The target is a YpoC-like domain-containing protein from Staphylococcus.

Target sequence (residues unprefixed): MPYVQKRKLKSKEAHALLDQYWSAIEQFFKQCNHIEEKALSNLSEDTLDTLPVVPMNFKERYDYILQRKYHFMGFKQMQTMKNELIKMNAAYLIRTKHQQKRS

Starting antibody Fv (heavy chain H: and light chain L:, each numbered sequentially): VH: QVQLQQSGPRLVRPSQTLSLTCAISGDSVSSTSALWSWIRQSPSRGLEWLGRTAYMDTFFNYYAVSVKSRITVNPDTSRNQFTLQLNSVTPEDTALYYCAREALYGGRPTEIDYWGQGTLVTVSS VL: QSALTQPASVSGSPGQSITISCTGTSSNVRILEYVSWYQQHPDKAPKVLLYDVSKRASGVSSRFSGSKSGNTASLTISGLQAEDQADYHCSSILRSSRWVFGGGTKLTVL

Predicted complex (target, then binder):
């Protein structure tokens, strides 16, 4: 039963929800890192290396998601990346609070 | 106890493909707590990380910019191994090649905790 | 073009303490956030000593310690012994998920 429901990612309504879900994740990444880059695929490795909150293998996983945005495995990767971003950002904010006296 | 055993040719001609295999025992190439990488060492460049394969819901590969256009790292779950293929080699690719495990903690690699025995690959005509 | 700079060599006598530096050479303010250190004896693969700047890997003697200040990470070996003669490599894992290595330091025990 769950597999039948999960396989219904082809409807226009499901596609719109997945687009909104992914857009929210992209916006959260930008907010965590204080960047305004419109196309995250354009971020260089050198730029990524300066950012505080970057999921592991970000560029490959980002490209994987875009190619499979309406497939169950693409959605699963969105969820995994979202959860990583939440944990990494929380850890980052805790560390910067302990260091904020030098701002 | 994790062990990494390398195999493959030690002499490769220029313009050909360098291929090496790393067999894993004591862990799985599909482990969610490890990443599987290739690193080479030469007198002129020292240690140089080349790339990895890692299982994160599916396998993802990531390669160093210096070799990105020529390199492929392939996992093989049925044989519990991973391979290096480096295309279009030149004498500058002569080096001691290591396969390695990167430990994964807290969503990131933390250290390279297990290394293969090393394979000296010579690229010459 | 190594992003991490190490001295080519250092030397010390048995019983002394020595320090090997690893200095960031790029504009990347995070290059030393996650530093690891590796010991390599001749004809052998590297072996991890420290990770996350100062945490010792399993089975590594407490004579090995690590620290970071400013743009320099340091490996300190106290009570130097003959078997400490080896090459030492610093490394960092960057946010793009790539590893960078210093050029290595040859430690000679006199």
């Amino acid at each position: 039963m769950p597999y039948v429901q999960k396989r219904k990612l082809k409807s226009k309504e499901a596609h719109a929800l997945l687009d909104q879900y992914w857009s929210a994740i992209e916006q959260f990444f930008k907010q965590c890192n204080h960047i305004e880059e419109k196309a995250l695929s354009n971020l260089s490795e050198d730029t990524l290396d300066t950012l505080p909150v970057v999921p592991m293998n970000f560029k490959e996983r980002y490209d994987y998601i875009l190619q499979r945005k309406y497939h169950f495995m693409g959605f699963k990767q969105m969820q995994t990346m979202k959860n990583e971003l939440i944990k990494m950002n929380a850890a980052y904010l805790i560390r910067t609070k302990h260091q904020q006296k030098r701002s | 106890q994790v062990q990494l055993q390398q195999s493959g040719p030690r002499l490769v001609r220029p313009s050909q493909t360098l291929s090496l295999t790393c067999a894993i025992s004591g862990d799985s190439v599909s482990s969610t707590s490890a990443l599987w990488s290739w690193i080479r060492q030469s007198p002129s460049r020292g240690l140089e990380w080349l790339g990895r394969t890692a299982y994160m819901d599916t396998f993802f590969n990531y390669y160093a910019v210096s070799v990105k256009s020529r390199i492929t790292v392939n996992p093989d779950t049925s044989r519990n191994q991973f391979t290096l293929q480096l295309n279009s080699v030149t004498p500058e690719d002569t080096a001691l090649y290591y396969c390695a495990r990167e430990a994964l903690y807290g969503g990131r690699p933390t250290e390279i905790d297990y290394w293969g025995q090393g394979t000296l690959v010579t690229v010459s005509s | 073009q190594s992003a991490l700079t190490q001295p080519a060599s250092v030397s010390g006598s048995p019983g002394q303490s020595i320090t090997i530096s690893c200095t960031g050479t790029s504009s990347n303010v995070r290059i030393l956030e996650y530093v690891s250190w590796y010991q390599q004896h001749p004809d052998k693969a590297p072996k991890v000593l420290l990770y996350d700047v100062s945490k010792r890997a399993s089975g590594v003697s407490s004579r090995f310690s690590g620290s970071k200040s400013g743009n320099t990470a340091s490996l300190t070996i106290s009570g130097l012994q003959a078997e400490d003669q080896a090459d030492y490599h610093c490394s960092s894992i960057l946010r793009s998920s790539r590893w960078v290595f210093g050029g290595g330091t040859k430690l000679t025990v006199l």

Every binding verdict here comes from scoring the interface of a predicted structure, so both structures and outcomes are computed, not measured.

Would H:Asn61→Thr + H:Gly107→Arg help or hurt the predicted interaction? H:Asn61 only grazes target Glu60, and H:Gly107 grazes target Met56.

Result: Neither, really, so the starting design remains the parent, the best design so far. H:Thr61 still grazes Glu60, while H:Arg107 reaches Glu84 and Lys87. Repulsion from the lysine may cancel any benefit of the added contact.

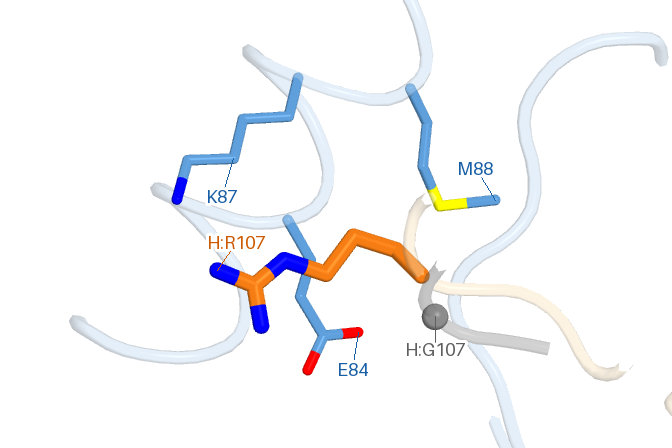
H:Gly107→Arg near Glu84, Lys87 and Met88, with the old side chain gray, the new one orange and target residues blue. These views use one predicted model apiece and draw its polar contacts as dashes; some don't hold up in repeat predictions, and the text doesn't count them.

Does H:Leu35→Asp + L:Arg98→Tyr give better predicted affinity than the parent has? H:Leu35 rests against target Met56, and L:Arg98 forms salt bridges with Glu45, Asp46 and Asp49.

Result: No, far poorer predicted affinity. The candidate cannot be placed reliably on the target. Putting a charge against a nonpolar methionine could be costly, as could removing the salt bridges, and this pair cannot separate the two.

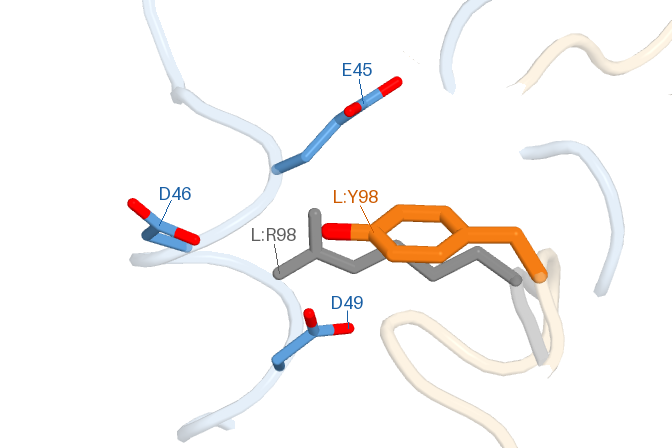
L:Arg98→Tyr, overlaid on the parent's pose, beside target Glu45, Asp46 and Asp49.

Would you classify modelled binding after L:Arg95→Trp as increased, decreased or unchanged? The arginine lies along Asp49, Pro52 and Val54, hydrogen bonding to the Pro52 backbone and, through its own backbone, to Asp49.

Result: Decreased, in the model. Tryptophan touches Asp49, Leu51 and Pro52 but loses those hydrogen bonds. A rigid ring probably follows this loop less well than a long, flexible hydrogen bond donor.

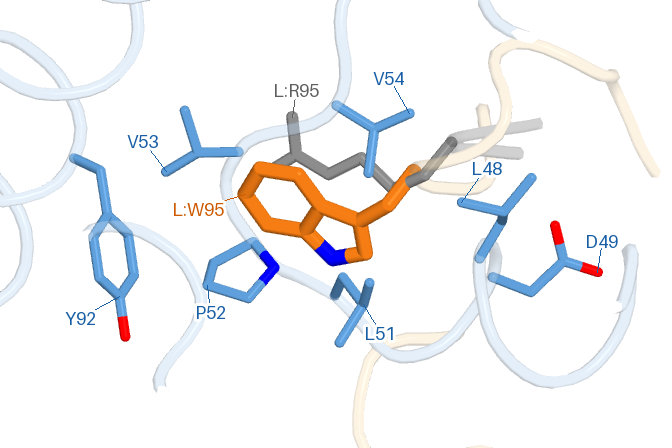
L:Arg95→Trp beside target Asp49, Leu51, Pro52 and Val54.

Is the predicted effect of H:Phe60→Lys on affinity positive, negative or null? The phenylalanine, in CDR-H2, sits among Glu60, Arg61, Tyr64 and Gln77.

Result: Negative, by prediction. Lysine keeps only the Tyr64 contact, and the backbone of H:Met56 loses its hydrogen bond to Gln77. The site seems to prefer a flat ring, and a positive charge near Arg61 may add to the cost.

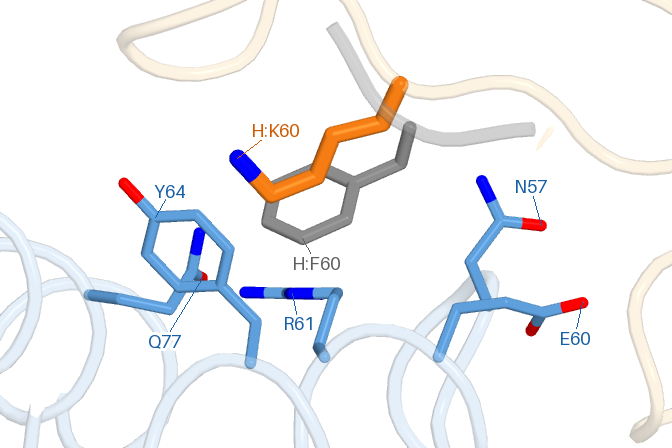
H:Phe60→Lys among target Glu60, Arg61, Tyr64 and Gln77.

Going by predicted binding, would you regret ordering H:Gly106→Leu + L:Asn28→Thr? The glycine has no consistent target contact, and the asparagine hydrogen bonds to the Asp49 backbone.

Result: No, predicted binding improves, and this candidate becomes the parent. H:Leu106 brushes Met88 and Ala91, L:Thr28 keeps a light touch on Asp49, and L:Asp52 gains a salt bridge to target Arg95. Extra nonpolar surface may help, but such faint contacts do not clearly explain the gain.

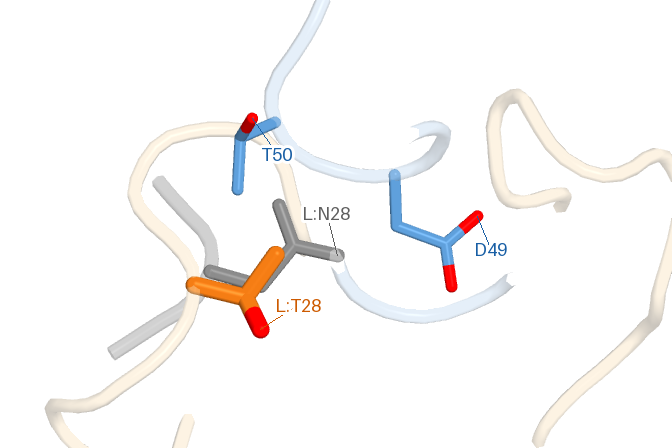
L:Asn28→Thr beside target Asp49 and Thr50.

Would H:Leu104→Val + L:Ile93→Tyr help or hurt the modelled interaction? H:Leu104 leans on target Met56, while L:Ile93 makes no lasting contact.

Result: Help, in the model, and both substitutions carry forward. Valine keeps the methionine contact, tyrosine just reaches the same residue, and L:Ser97 gains a hydrogen bond to Asn57. The pair may improve the fit around target Met56, though neither can be credited alone.

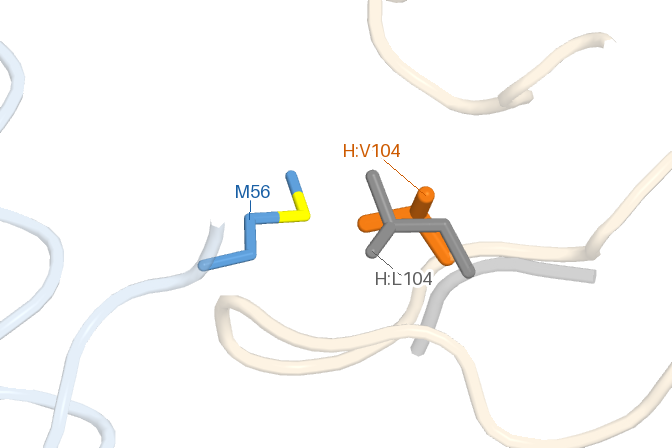
H:Leu104→Val beside target Met56.

Does H:Pro109→Leu give better predicted affinity than the parent has? This CDR-H3 proline also presses against target Met56.

Result: No, poorer predicted affinity. Leucine still meets the methionine, but L:Ser97 loses a hydrogen bond to Asn57. Proline restricts the backbone, so it may hold the loop in a shape that leucine cannot maintain.

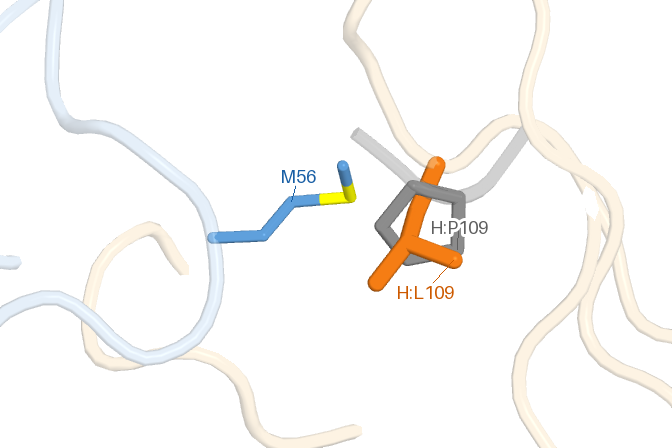
H:Pro109→Leu beside target Met56.

Is computed binding increased, decreased or unchanged by H:Leu35→Phe + H:Asp57→Gln? The leucine contacts target Met56, and the aspartate lies against Lys76 and hydrogen bonds to Thr80.

Result: Decreased, as computed. H:Phe35 still touches the methionine, and H:Gln57 keeps those contacts while adding a hydrogen bond to Gln77, so the new contacts alone do not explain the drop. The ring may crowd the methionine, or the negative charge near Lys76 may be missed.

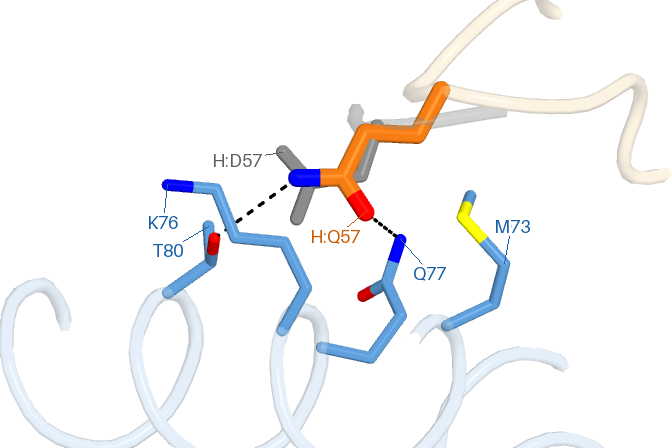
H:Asp57→Gln beside target Met73, Lys76, Gln77 and Thr80.

Is the effect of H:Leu35→Ala on expected affinity positive, negative or null? The leucine is among the side chains surrounding target Met56.

Result: Positive, by prediction, making this the new parent. Alanine retains the contact, H:Arg52 now touches target Met56 too, and H:Gly107 forms a backbone-to-backbone hydrogen bond with it. A smaller side chain probably lets the methionine settle further into the binder.

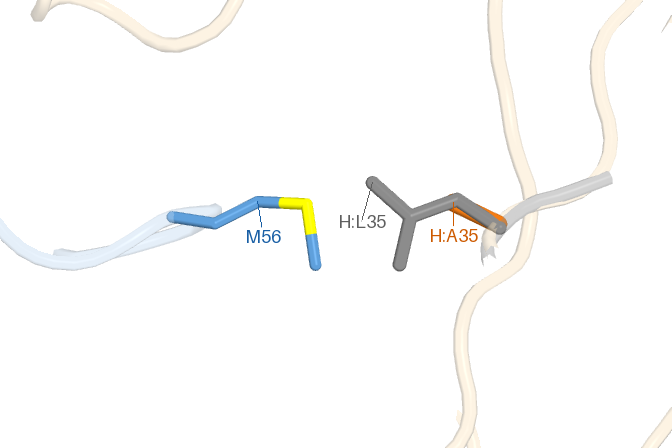
H:Leu35→Ala beside target Met56.

Is L:Tyr93→Trp + L:Arg98→Tyr an order you would regret, judging by modelled binding? In the parent, L:Tyr93 skims target Met56 and L:Arg98 forms a salt bridge with Asp49.

Result: Not really; modelled binding is about unchanged, and the parent stays. L:Trp93 meets the methionine more fully while H:Ala35 loses it, and L:Tyr98 only brushes Asp49. Gains and losses may balance. Tolerance of L:Tyr98 here suggests that H:Asp35 was the larger problem earlier, although the backgrounds differ.

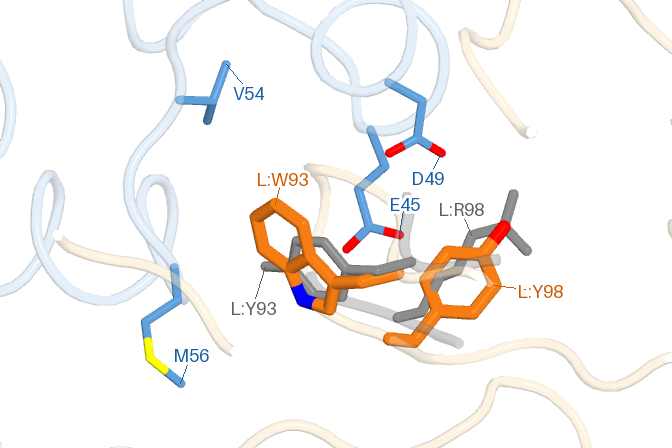
L:Tyr93→Trp + L:Arg98→Tyr with target Glu45, Asp49, Val54 and Met56.

Would H:Phe60→His + L:Arg30→Glu help or hurt predicted binding? H:Phe60 now contacts Asn57 as well as Glu60, Arg61, Tyr64 and Gln77. L:Arg30 runs along Thr50, Leu51 and Pro52, hydrogen bonding to the Thr50 backbone.

Result: Neither, really, and the parent is kept. Histidine preserves most of the ring's packing and adds hydrogen bonds to Glu60 and Gln77, while L:Glu30 has no stable contact. Another flat ring apparently suits H:60, though a gain there could mask a loss at L:30.

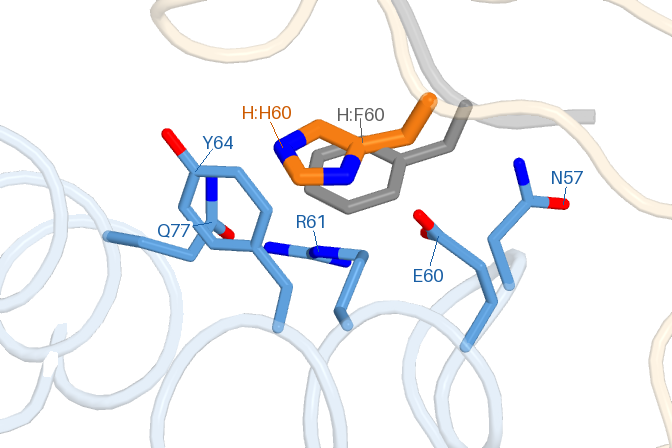
H:Phe60→His among target Asn57, Glu60, Arg61, Tyr64 and Gln77.

Does L:Thr28→Ile + L:Arg30→Leu give better computed affinity than the parent has? The threonine rests on Asp49, and the arginine covers Thr50 through Pro52.

Result: No, about equal computed affinity, so neither is kept. Isoleucine scarcely reaches Asp49, and leucine holds only Pro52. Shedding these contacts so cheaply suggests that this part of CDR-L1 contributes little.

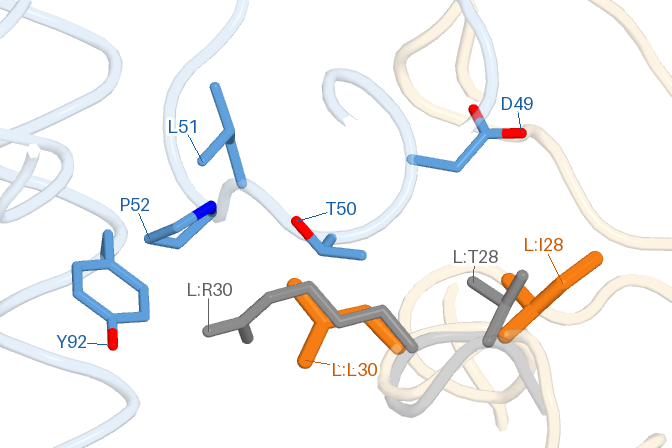
L:Thr28→Ile + L:Arg30→Leu beside target Asp49, Thr50, Leu51 and Pro52.

How would you classify predicted binding after H:Leu106→Gln + H:Pro109→Arg: increased, decreased or unchanged? The leucine now lies against Lys87, and the proline against target Met56.

Result: Decreased, by prediction. Glutamine only grazes Lys87, Met88 and Ala91. Arginine still touches the methionine, but H:Gly107 loses its backbone hydrogen bond there. This again fits a loop-shaping role for proline, though losing the leucine may also matter.

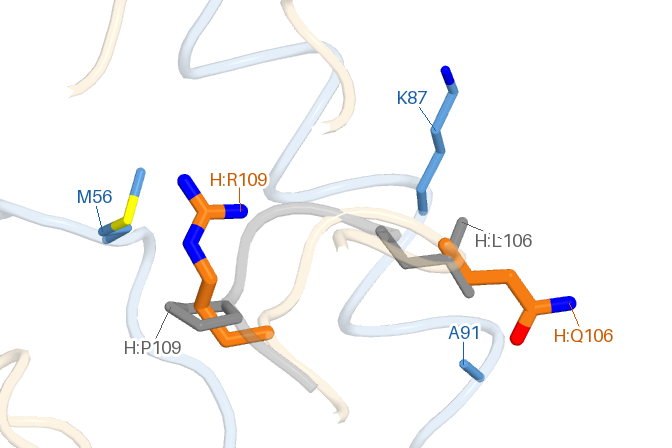
H:Leu106→Gln + H:Pro109→Arg with target Met56, Lys87 and Ala91.

Is the modelled effect of L:Arg30→Gly + L:Glu33→Asp on affinity positive, negative or null? L:Arg30 spans Thr50 through Pro52, and L:Glu33 forms a salt bridge with target Arg95.

Result: Essentially null in the model, leaving the parent in place. Aspartate keeps the salt bridge, while glycine gives up the arginine's contacts and just skims target Arg95. L:Ser27 and L:Ile31 pick up Asp49 and Thr50 respectively, which may compensate.

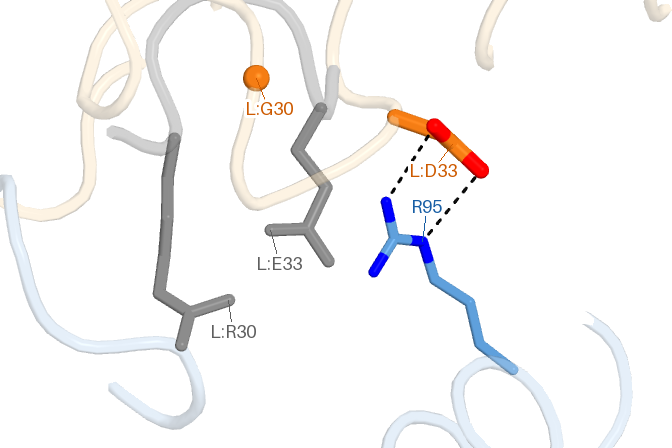
L:Arg30→Gly + L:Glu33→Asp near target Arg95, with the parent overlaid on the candidate's pose.

Would the binding prediction make you regret ordering H:Met56→Tyr + L:Arg95→Val? H:Met56 touches target Met56, Asn57 and Arg61, and its backbone bonds to Gln77. L:Arg95 contacts Asp49 and Val54 and hydrogen bonds to the Leu51 and Pro52 backbones.

Result: Probably; predicted binding gets worse. H:Tyr56 trades Asn57 for Glu84. L:Val95 still meets Asp49 and Val54, but its side chain cannot donate hydrogen bonds to the loop. That echoes the tryptophan candidate, although the tyrosine may share the blame.

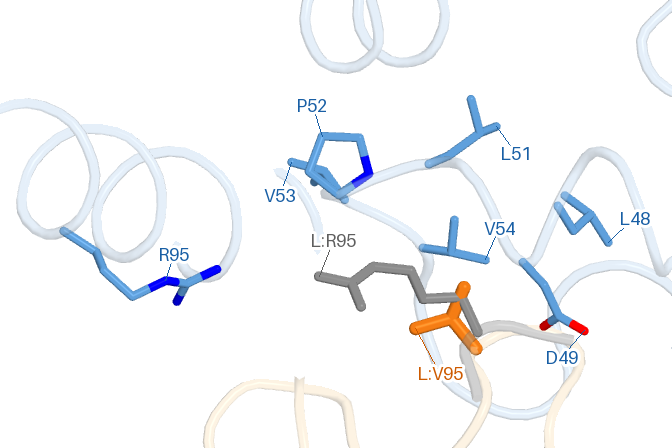
L:Arg95→Val beside target Asp49, Leu51, Pro52 and Val54.

Would H:Phe60→Arg help or hurt the computed interaction? The phenylalanine nestles among Asn57, Glu60, Arg61, Tyr64 and Gln77, with its backbone hydrogen bonded to Asn57.

Result: Hurt, and the predicted loss is large. Arginine keeps Arg61, Tyr64 and Gln77 but loses Asn57 and Glu60, and hydrogen bonds from H:Met56, H:Asp57 and L:Ser97 disappear. As with lysine, a long cation beside Arg61 probably unsettles the surrounding interface.

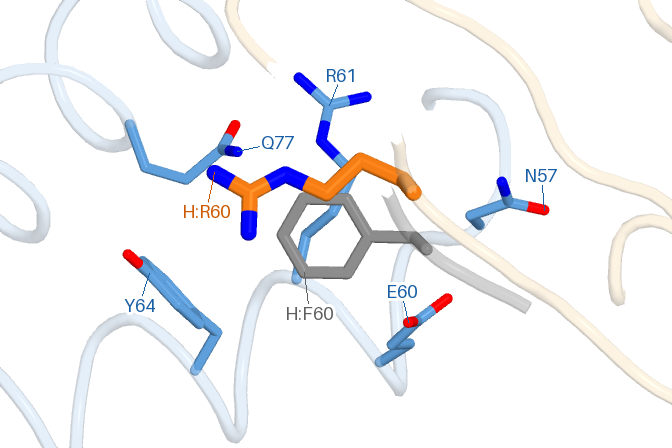
H:Phe60→Arg among target Asn57, Glu60, Arg61, Tyr64 and Gln77.

The best design overall carries H:Leu35→Ala + H:Leu104→Val + H:Gly106→Leu + L:Asn28→Thr + L:Ile93→Tyr. It is predicted to bind far better than the start, with a confidently modelled interface.

Final sequence: VH: QVQLQQSGPRLVRPSQTLSLTCAISGDSVSSTSAAWSWIRQSPSRGLEWLGRTAYMDTFFNYYAVSVKSRITVNPDTSRNQFTLQLNSVTPEDTALYYCAREAVYLGRPTEIDYWGQGTLVTVSS VL: QSALTQPASVSGSPGQSITISCTGTSSTVRILEYVSWYQQHPDKAPKVLLYDVSKRASGVSSRFSGSKSGNTASLTISGLQAEDQADYHCSSYLRSSRWVFGGGTKLTVL

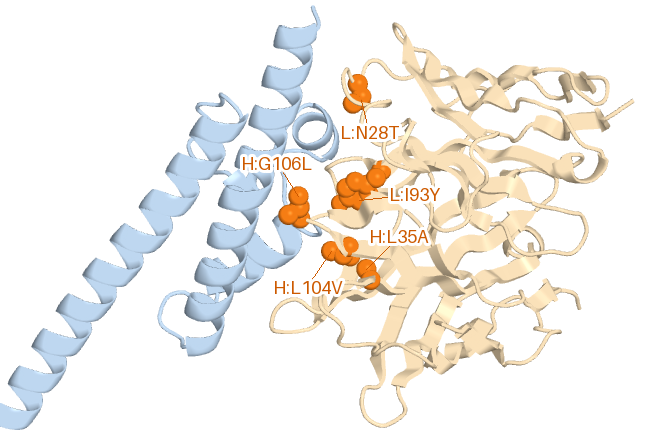
The whole final complex, with the target pale blue, the binder pale orange and side chains that differ from the start as orange spheres.

The predictions favor a binder that surrounds target Met56 with compact nonpolar side chains: alanine at H:35, valine at H:104 and proline at H:109. Only the alanine's benefit was isolated, since H:Val104 arrived with L:Tyr93, just as H:Leu106, which rests on Lys87, arrived with L:Thr28. They also favor a flat ring, phenylalanine or possibly histidine, at H:60 against Arg61 and Tyr64, and arginine at L:95 to hydrogen bond with the Leu51 and Pro52 backbones. L:30 appears permissive, and either acidic residue at L:33 can pair with target Arg95.

The predictions argue against lysine or arginine at H:60, against replacing H:Pro109 and against nonpolar side chains at L:95. Charged or bulky residues at H:35 also look unfavorable, though that evidence comes only from paired substitutions.